The target is the phosphatase-like domain-containing beta-lactamase hydrolase-like protein from Rhodospirillales, possibly a single domain of it.

Target sequence: MAIRQPAKVGKLLAGEQPSGDDLDVLKAQGVRSVVNLREDGERDRPSIPAEEGRQAEALGLSFVHLPVTVPELSPELVEQFRRTVDALPGPVYVHCGLGQRAVTLALIVDAQDTGASAEDAIRDAERQGFEITPEVKTFIRTQLDRD

The site centres on a target strand running from Ser62 to Leu66. Helical residues Pro49, Ala50, Arg54 and Glu57 form one flank, and Gln80, Arg83, Thr84 and Ala87 form another. Loops add Asp40, Leu61, Pro67, Leu88 and Pro89.

The binder is a 126-residue nanobody, with this starting sequence: QVQLQESGGGLVQAGGSLRLSCAASGGTSSIRTMAWFRQAPGKAREFAAGILWRTGRTDYEDSVKGRFTISRDNAKNTMYLQMNSLKPEDTAVYYCAAAKLAIYNPWSRPGLYDYWGKGTQVTVSS

Predicted structure:
């Protein structure tokens, strides 16, 4: 794979945008669905969502596009993300460009289910090689820490 | 909050036509997919037709393909379902559904849709 090893976050896999060749490898590893979180018009991507969708369909993978930007992170978006991944055949691979948005949403949902603290969730993501910026760490803490 | 309102249902003879409309209001800029589902008495709700809101790409359930045409009017935030060559087995409540995500496949999973209309009855008599 040209992309880095996906993060394992509960039942989700999260990481970078896959090329068509990366999609083949992900399918061979058991992935059944792909969620693209990139905003329309993002640069430095292997394909636009329509092309990624055709590639996924040709491999028998489910594919949806749920655009996310960091400024638009919200509790409503977290709930939307949860419903989306729960409605798809698993295992589900979630991606953005470099992986931060994908890992963030995945770890919030997993921590909500397991009761993990925000700090533990952030540490696990960083241990798996994914950078989380201070702005996004603040959002994670808001979602997982009471009051 | 997005609200969906169906219209255009009714009673029609087999072989006839109907055009359903679904008007969306509220925070509609977030909608990327709209679809028609239908539910016959005693059956599960099933996908009939869908459209990607921004590109116009469509998909159809096999039993309606060639007879039904989904379309959109982005200026009015309204989706249409032109139903031709209607059969008694098309009798159902037709629901408008909308999603904030762009669905490329599978279109048929109701859990992917965020908003639902109340439905409009279509009855096709012999």
């Amino acid at each position: 794979m040209a992309i880095r090893q996906p993060a394992k976050v509960g039942k989700l896999l999260a990481g970078e945008q896959p090329s068509g060749d990366d999609l083949d490898v992900l399918k061979a590893q058991g992935v059944r669905s792909v969620v693209n979180l990139r905003e329309d018009g993002e640069r430095d991507r292997p394909s636009i969502p329509a092309e990624e969708g055709r590639q996924a369909e040709a491999l028998g993978l489910s594919f949806v596009h749920l655009p996310v930007t960091v400024p638009e992170l919200s509790p409503e978006l977290v709930e939307q993300f949860r419903r989306t991944v729960d409605a798809l055949p698993g295992p589900v691979y979630v991606h953005c460009g470099l992986g931060q948005r994908a890992v963030t949403l995945a770890l919030i949902v997993d921590a909500q289910d397991t009761g993990a603290s925000a700090e533990d969730a952030i540490r696990d993501a960083e241990r798996q090689g994914f950078e989380i910026t201070p702005e996004v760490k603040t959002f994670i803490r808001t979602q997982l820490d009471r009051d | 909050q997005v609200q969906l309102q169906e219209s255009g249902g009714g009673l029609v003879q087999a072989g006839g036509s109907l055009r359903l409309s679904c008007a969306a209001s509220g925070g509609t800029s977030s909608i990327r997919t709209m679809a028609w589902f239908r539910q016959a008495p005693g059956k599960a709700r099933e996908f009939a037709a869908g459209i990607l809101w921004r590109t116009g790409r469509t998909d159809y359930e096999d039993s309606v393909k060639g007879r039904f045409t989904i379309s959109r009017d982005n200026a009015k935030n309204t989706m249409y379902l032109q139903m031709n060559s209607l059969k008694p087995e098309d009798t159902a409540v037709y629901y408008c559904a909308a999603a904030k995500l762009a669905i490329y496949n599978p279109w048929s999973r109701p859990g992917l849709y965020d908003y639902w209309g109340k439905g409009t009855q279509v009855t096709v008599s012999s």

Numbering is sequential along each chain rather than by an antibody scheme. CDR3 makes most of the contacts, hydrogen bonding through its backbone to the target strand, while arginines in CDR1 and CDR2 reach acidic target residues. All structures are predicted, and every outcome reflects a computed score for the interface rather than a measurement. Each trial starts from the baseline, the best design so far.

Trial 1 is R32N/L112I. In CDR1, binder Arg32 forms a salt bridge with target Asp40 and rests against Pro67. In CDR3, Leu112 lies on target Thr84, Ala87 and Leu88. The variant is predicted to bind far worse and is dropped. It cannot be placed reliably on the target, so its contacts are unknown. Either the lost charge or the altered branching at 112 could be responsible.

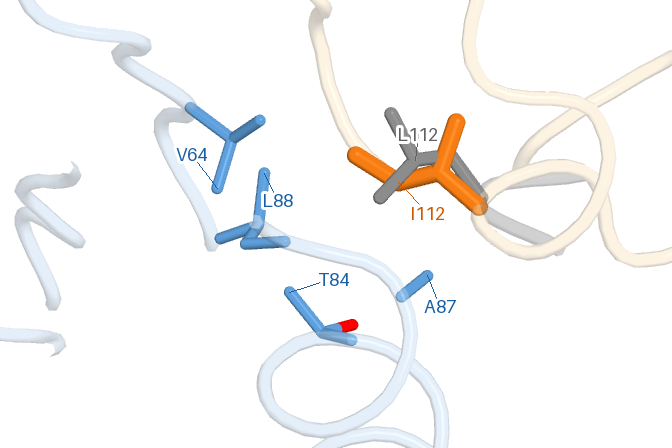
L112I, with the old side chain in gray, the new one in orange, and target Val64, Thr84, Ala87 and Leu88 in blue. Here and below, any dashes link polar atoms that lie close in one sampled model; the text goes by what most predictions agree on, which may be fewer bonds.

Trial 2 makes two CDR3 substitutions, L101Y/Y104S. Leu101 touches target Val64, Leu66 and Thr84, while Tyr104 covers target Pro49, Ala50 and Phe63 and shares a backbone hydrogen bond with Phe63. By the score the pair is far inferior, and the baseline stands. No dependable complex emerges. Crowding at 101 and loss of the ring at 104 are both plausible causes.

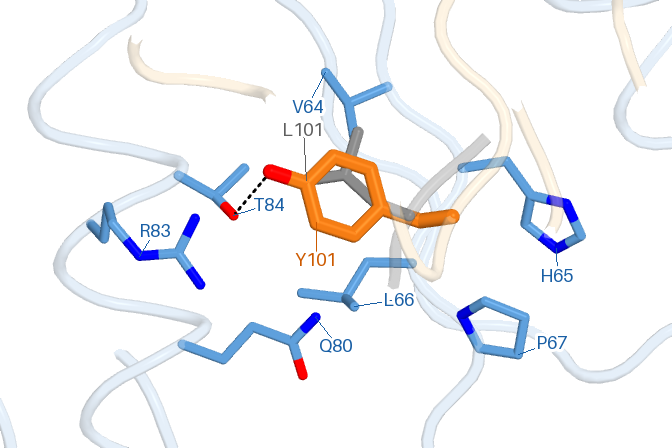
L101Y among target residues including Val64, Leu66, Gln80 and Thr84.

Trial 3 is N105L, in CDR3. Asn105 hydrogen bonds to the backbone of target Leu61, and its own backbone pairs with that of Phe63. This design is predicted to bind worse, so asparagine stays. Leucine keeps only the Phe63 bond. Its side chain cannot hydrogen bond, and a purely nonpolar group probably suits this spot poorly.

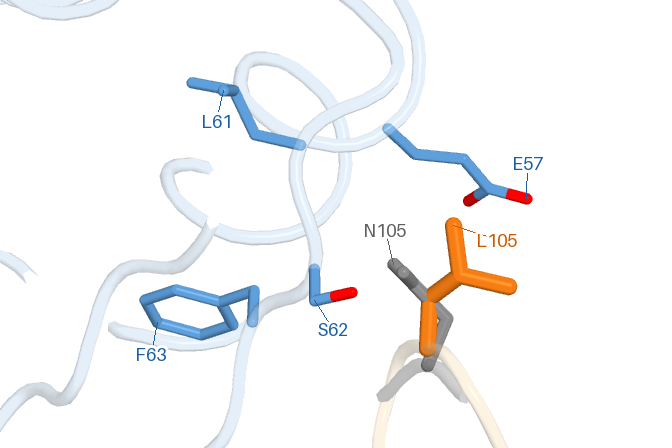
N105L beside target Glu57, Leu61, Ser62 and Phe63.

Trial 4 replaces two arginines with R57H/R109W. Arg57 of CDR2 has a salt bridge with target Glu57, and Arg109 of CDR3 bonds to the backbone of target Ala87 and leans on Pro89. The result is far inferior by the score and is discarded. His57 makes no lasting contact, while Trp109 lies across target Ala87, Leu88 and Pro89. The new packing may not repay the lost polar interactions, but neither substitution can be singled out.

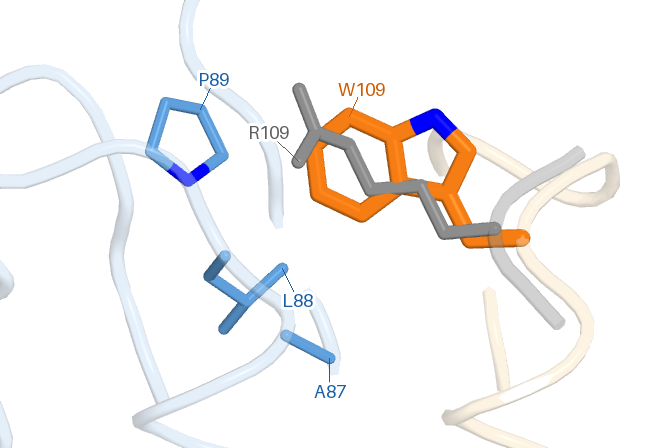
R109W with target Ala87, Leu88 and Pro89.

Trial 5, P106L/R109I, alters binder Arg109 again, together with Pro106, which sits against target Ser62. Predicted binding is far worse, and both original residues stay. The binder's placement is too uncertain to read contacts from. Proline restricts the backbone, so its removal may loosen CDR3, though the substitution at 109 could also contribute.

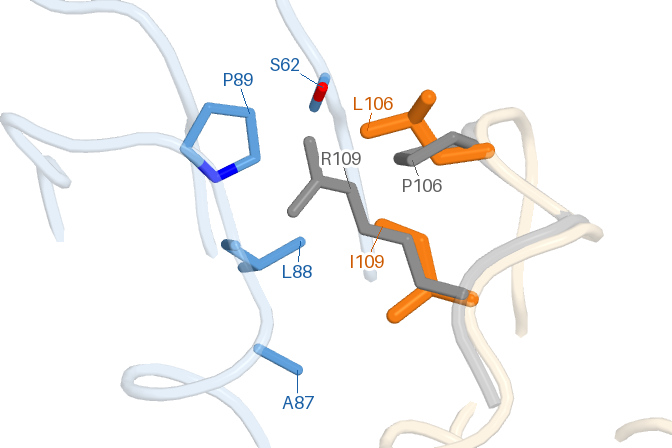
P106L/R109I with target Ser62, Ala87, Leu88 and Pro89.

Trial 6 is L101N/P106A, changing the leucine on target Val64, Leu66 and Thr84 and the proline on target Ser62. The score rates it far inferior, leaving the baseline as it is. Asn101 still meets Val64 and Leu66 and hydrogen bonds to target Gln80 and Thr84, while Ala106 only grazes target Ser62 and Leu88. Binder Asn105 trades its backbone pairing with Phe63 for a different bond to that residue and reaches target Glu57, and binder Leu112 picks up Val64. The loop seems to shift, with added contacts failing to offset poorer strand pairing.

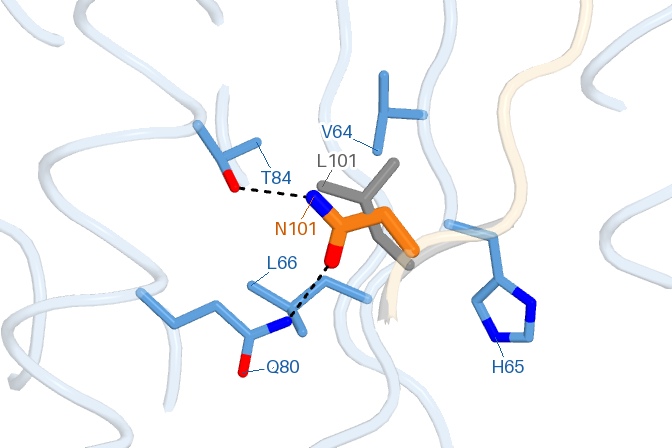
L101N with target Val64, His65, Leu66, Gln80 and Thr84.

Trial 7 is A102T/P110Q, both in CDR3. Ala102 has a backbone hydrogen bond with target His65, and Pro110 has no consistent partner. The variant is predicted to bind better and becomes the baseline. Thr102 keeps the same bond and Gln110 also lacks a steady partner, so the contacts do not explain the gain. Threonine's preference for extended backbone is one possibility, and release of the proline's constraint is another.

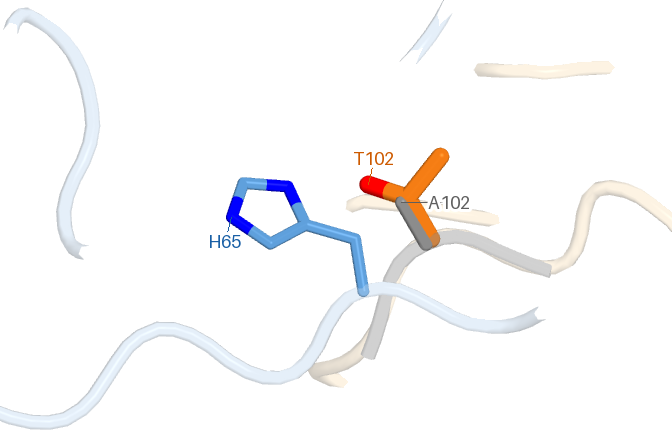
A102T next to target His65.

Trial 8 makes the single substitution L101V, where leucine touches target Val64, Leu66 and Thr84. It is superior by the score and is carried forward. Val101 holds Val64 and Leu66 but gives up Thr84. A compact, beta-branched hydrophobic residue may fit this patch while favoring the strand-like shape of the adjoining backbone.

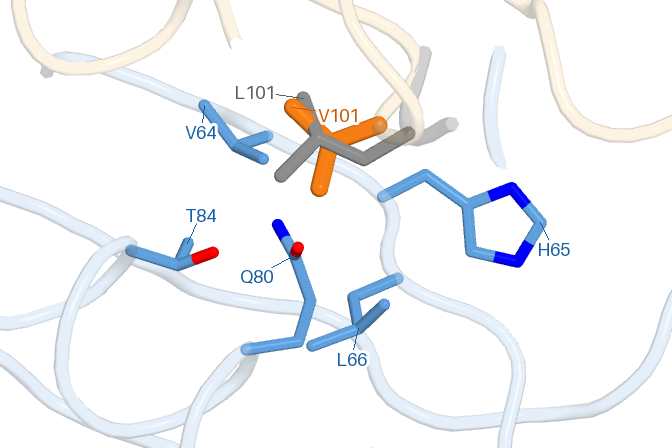
L101V against target Val64, His65, Leu66, Gln80 and Thr84.

Trial 9 is R54K in CDR2, where binder Arg54 forms a salt bridge with target Asp40. Predicted binding is about the same, and the baseline keeps arginine. Lys54 has no persistent target contact despite retaining the charge. This bridge therefore appears dispensable, perhaps because binder Arg32 also engages Asp40.

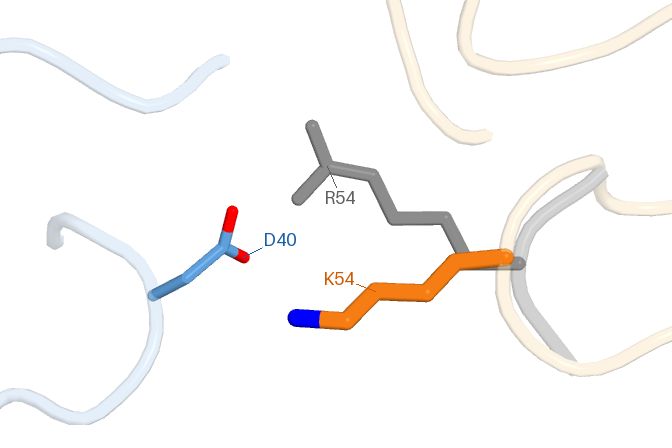
R54K near target Asp40.

Trial 10, Y104R, replaces the ring that lies on target Pro49, Ala50 and Phe63. The design is predicted to bind far worse and is set aside. Arg104 retains the packing and backbone bond with Phe63, touches target Gly53 and Arg54, and forms a salt bridge with Glu57. Binder Asn105 also gains a backbone bond to target Ser62. Contact with Pro49 and Ala50 is lost, however, which suggests that an aromatic cover for this nonpolar surface matters more than a new charge pair.

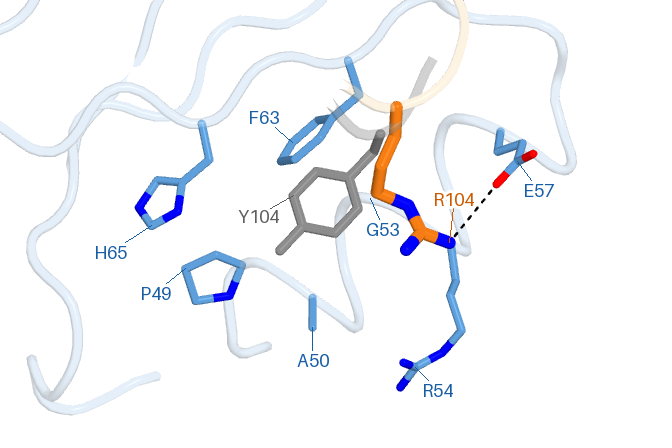
Y104R among target residues including Pro49, Ala50, Arg54, Glu57 and Phe63.

Trial 11 is D114N, near the end of CDR3. In the current baseline, Asp114 has a salt bridge with target Arg83. By the score the amide is superior, and it joins the baseline. Asn114 hydrogen bonds to target Gln80, while Arg83 now bonds to the backbones of binder Gly111 and Tyr113 and is no longer close to the positive charge of binder Lys100. Removing the acid probably frees Arg83 to take a more favorable position.

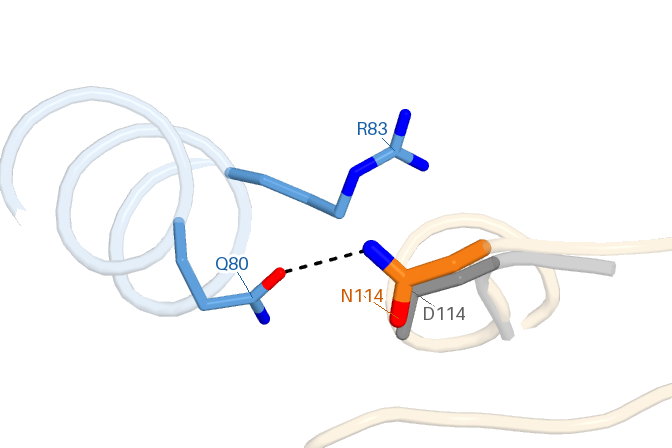
D114N with target Gln80 and Arg83.

Trial 12 is P106M/G111Q. Pro106 rests on target Ser62, and Gly111 has its backbone bond to target Arg83. The pair is predicted to bind far worse and is not kept. Met106 adds contact with target Leu88 and Gln111 with target Ala87, each keeping the earlier interaction. Yet binder Tyr104 and Asn105 both lose their backbone pairing with Phe63, although Asn105 bonds to it another way, and binder Arg109 leaves Pro89. As in trial 6, proline loss accompanies disturbed pairing, a likely cause that neither trial isolates.

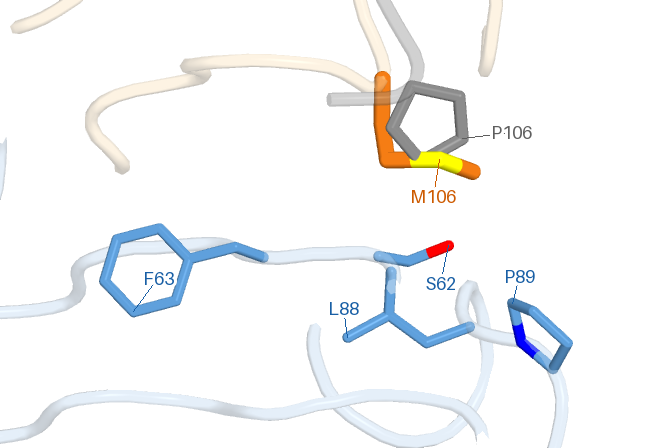
P106M with target Ser62, Phe63, Leu88 and Pro89.

Trial 13 is R109Y, at an arginine that now touches only target Pro89. The score is essentially unchanged, so Arg109 stays. Tyr109 lies on both Leu88 and Pro89, and binder Asn105 comes against target Glu57. The position apparently needs no positive charge in this baseline, and extra packing there brings no clear benefit.

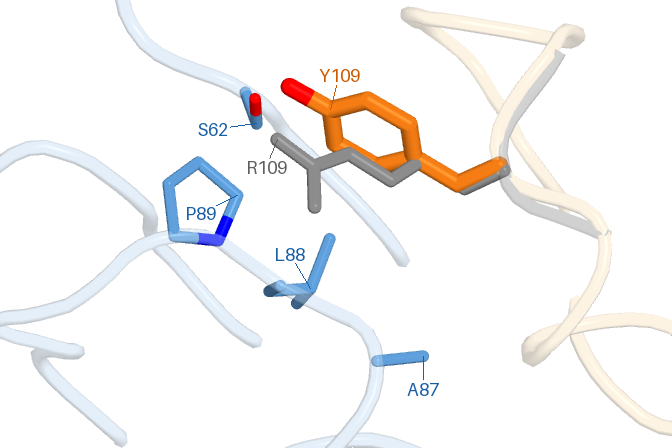
R109Y beside target Ser62, Ala87, Leu88 and Pro89.

Trial 14 changes two CDR3 neighbors with K100L/V101W. Lys100 lies along target Gln80, and Val101 sits on target Val64 and Leu66. The variant is far inferior by the score, and the baseline holds. The prediction settles on no trustworthy arrangement. Tryptophan may be too bulky for a place that suits valine, as tyrosine may be in trial 2, but both come with a second substitution.

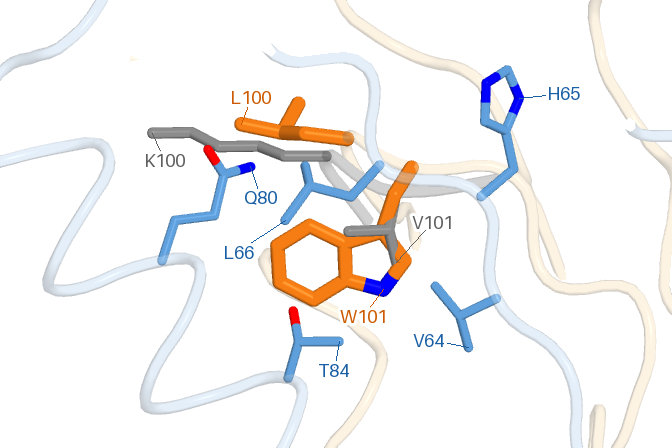
K100L/V101W with target Val64, His65, Leu66, Gln80 and Thr84.

Trial 15 is R57G. In this baseline, binder Arg57 has no bridge to target Glu57 and instead sits near the like-charged target Arg54. Predicted binding hardly moves, and the substitution is not adopted. Gly57 makes no stable contact, so the arginine seems to offer little net benefit here.

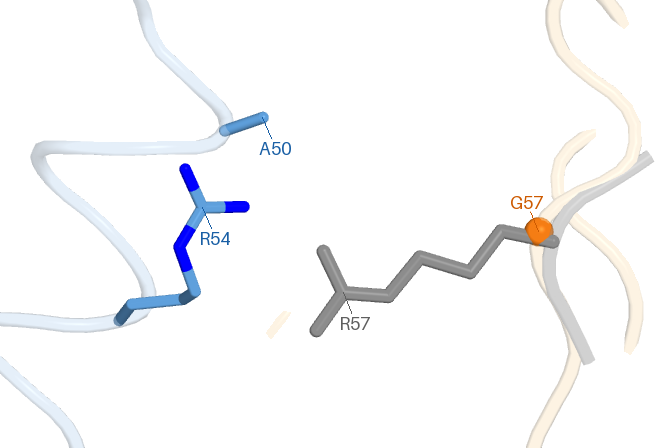
R57G near target Ala50 and Arg54.

Trial 16 is N105K, where Asn105 now has only its backbone bond with target Phe63. The two designs score about level, and asparagine remains. Lys105 preserves that bond, while binder Arg57 moves away from target Arg54 and regains its bridge with Glu57. Lysine may be tolerated where leucine is not because it is polar, or because this baseline has no Leu61 bond to lose.

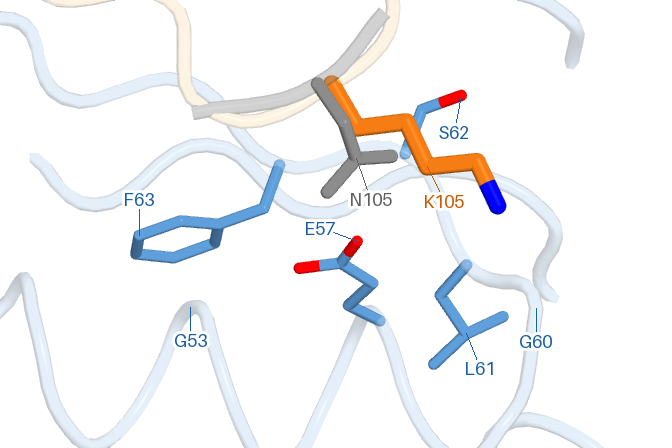
N105K among target residues including Glu57, Leu61, Ser62 and Phe63.

The best design overall is the baseline set in trial 11, carrying L101V/A102T/P110Q/D114N. It is predicted to bind far better than the starting nanobody, and its interface is modelled with confidence.

Final sequence: QVQLQESGGGLVQAGGSLRLSCAASGGTSSIRTMAWFRQAPGKAREFAAGILWRTGRTDYEDSVKGRFTISRDNAKNTMYLQMNSLKPEDTAVYYCAAAKVTIYNPWSRQGLYNYWGKGTQVTVSS

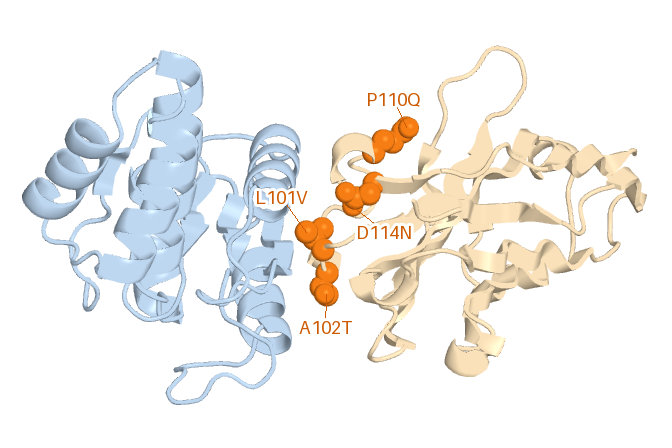
The whole final complex, with the target in pale blue, the binder in pale orange, and the side chains that differ from the start as orange spheres.

Against this target, the predictions favor a CDR3 that pairs with the exposed strand, through backbone bonds from binder position 102 to target His65 and from 104 and 105 to target Phe63. Around that pairing, they prefer a compact hydrophobic residue at 101 for target Val64 and Leu66, and tyrosine at 104 for target Pro49, Ala50 and Phe63. At 114 they favor a neutral amide, which bonds to target Gln80 and appears to leave Arg83 free to engage the binder backbone. Thr102 and Gln110 are supported only as a pair. Binder Pro106, Arg32 and Leu112 look worth keeping for loop shape, charge pairing and hydrophobic packing respectively, although that evidence comes from double substitutions.

Binder positions 54, 57, 105 and 109 each tolerate at least one replacement, without predicted gain. The predictions argue against leucine at 105, against losing the ring at 104 and, less directly, against large aromatics at 101. They also disfavor designs that gain side-chain contacts while giving up backbone pairing with the target strand.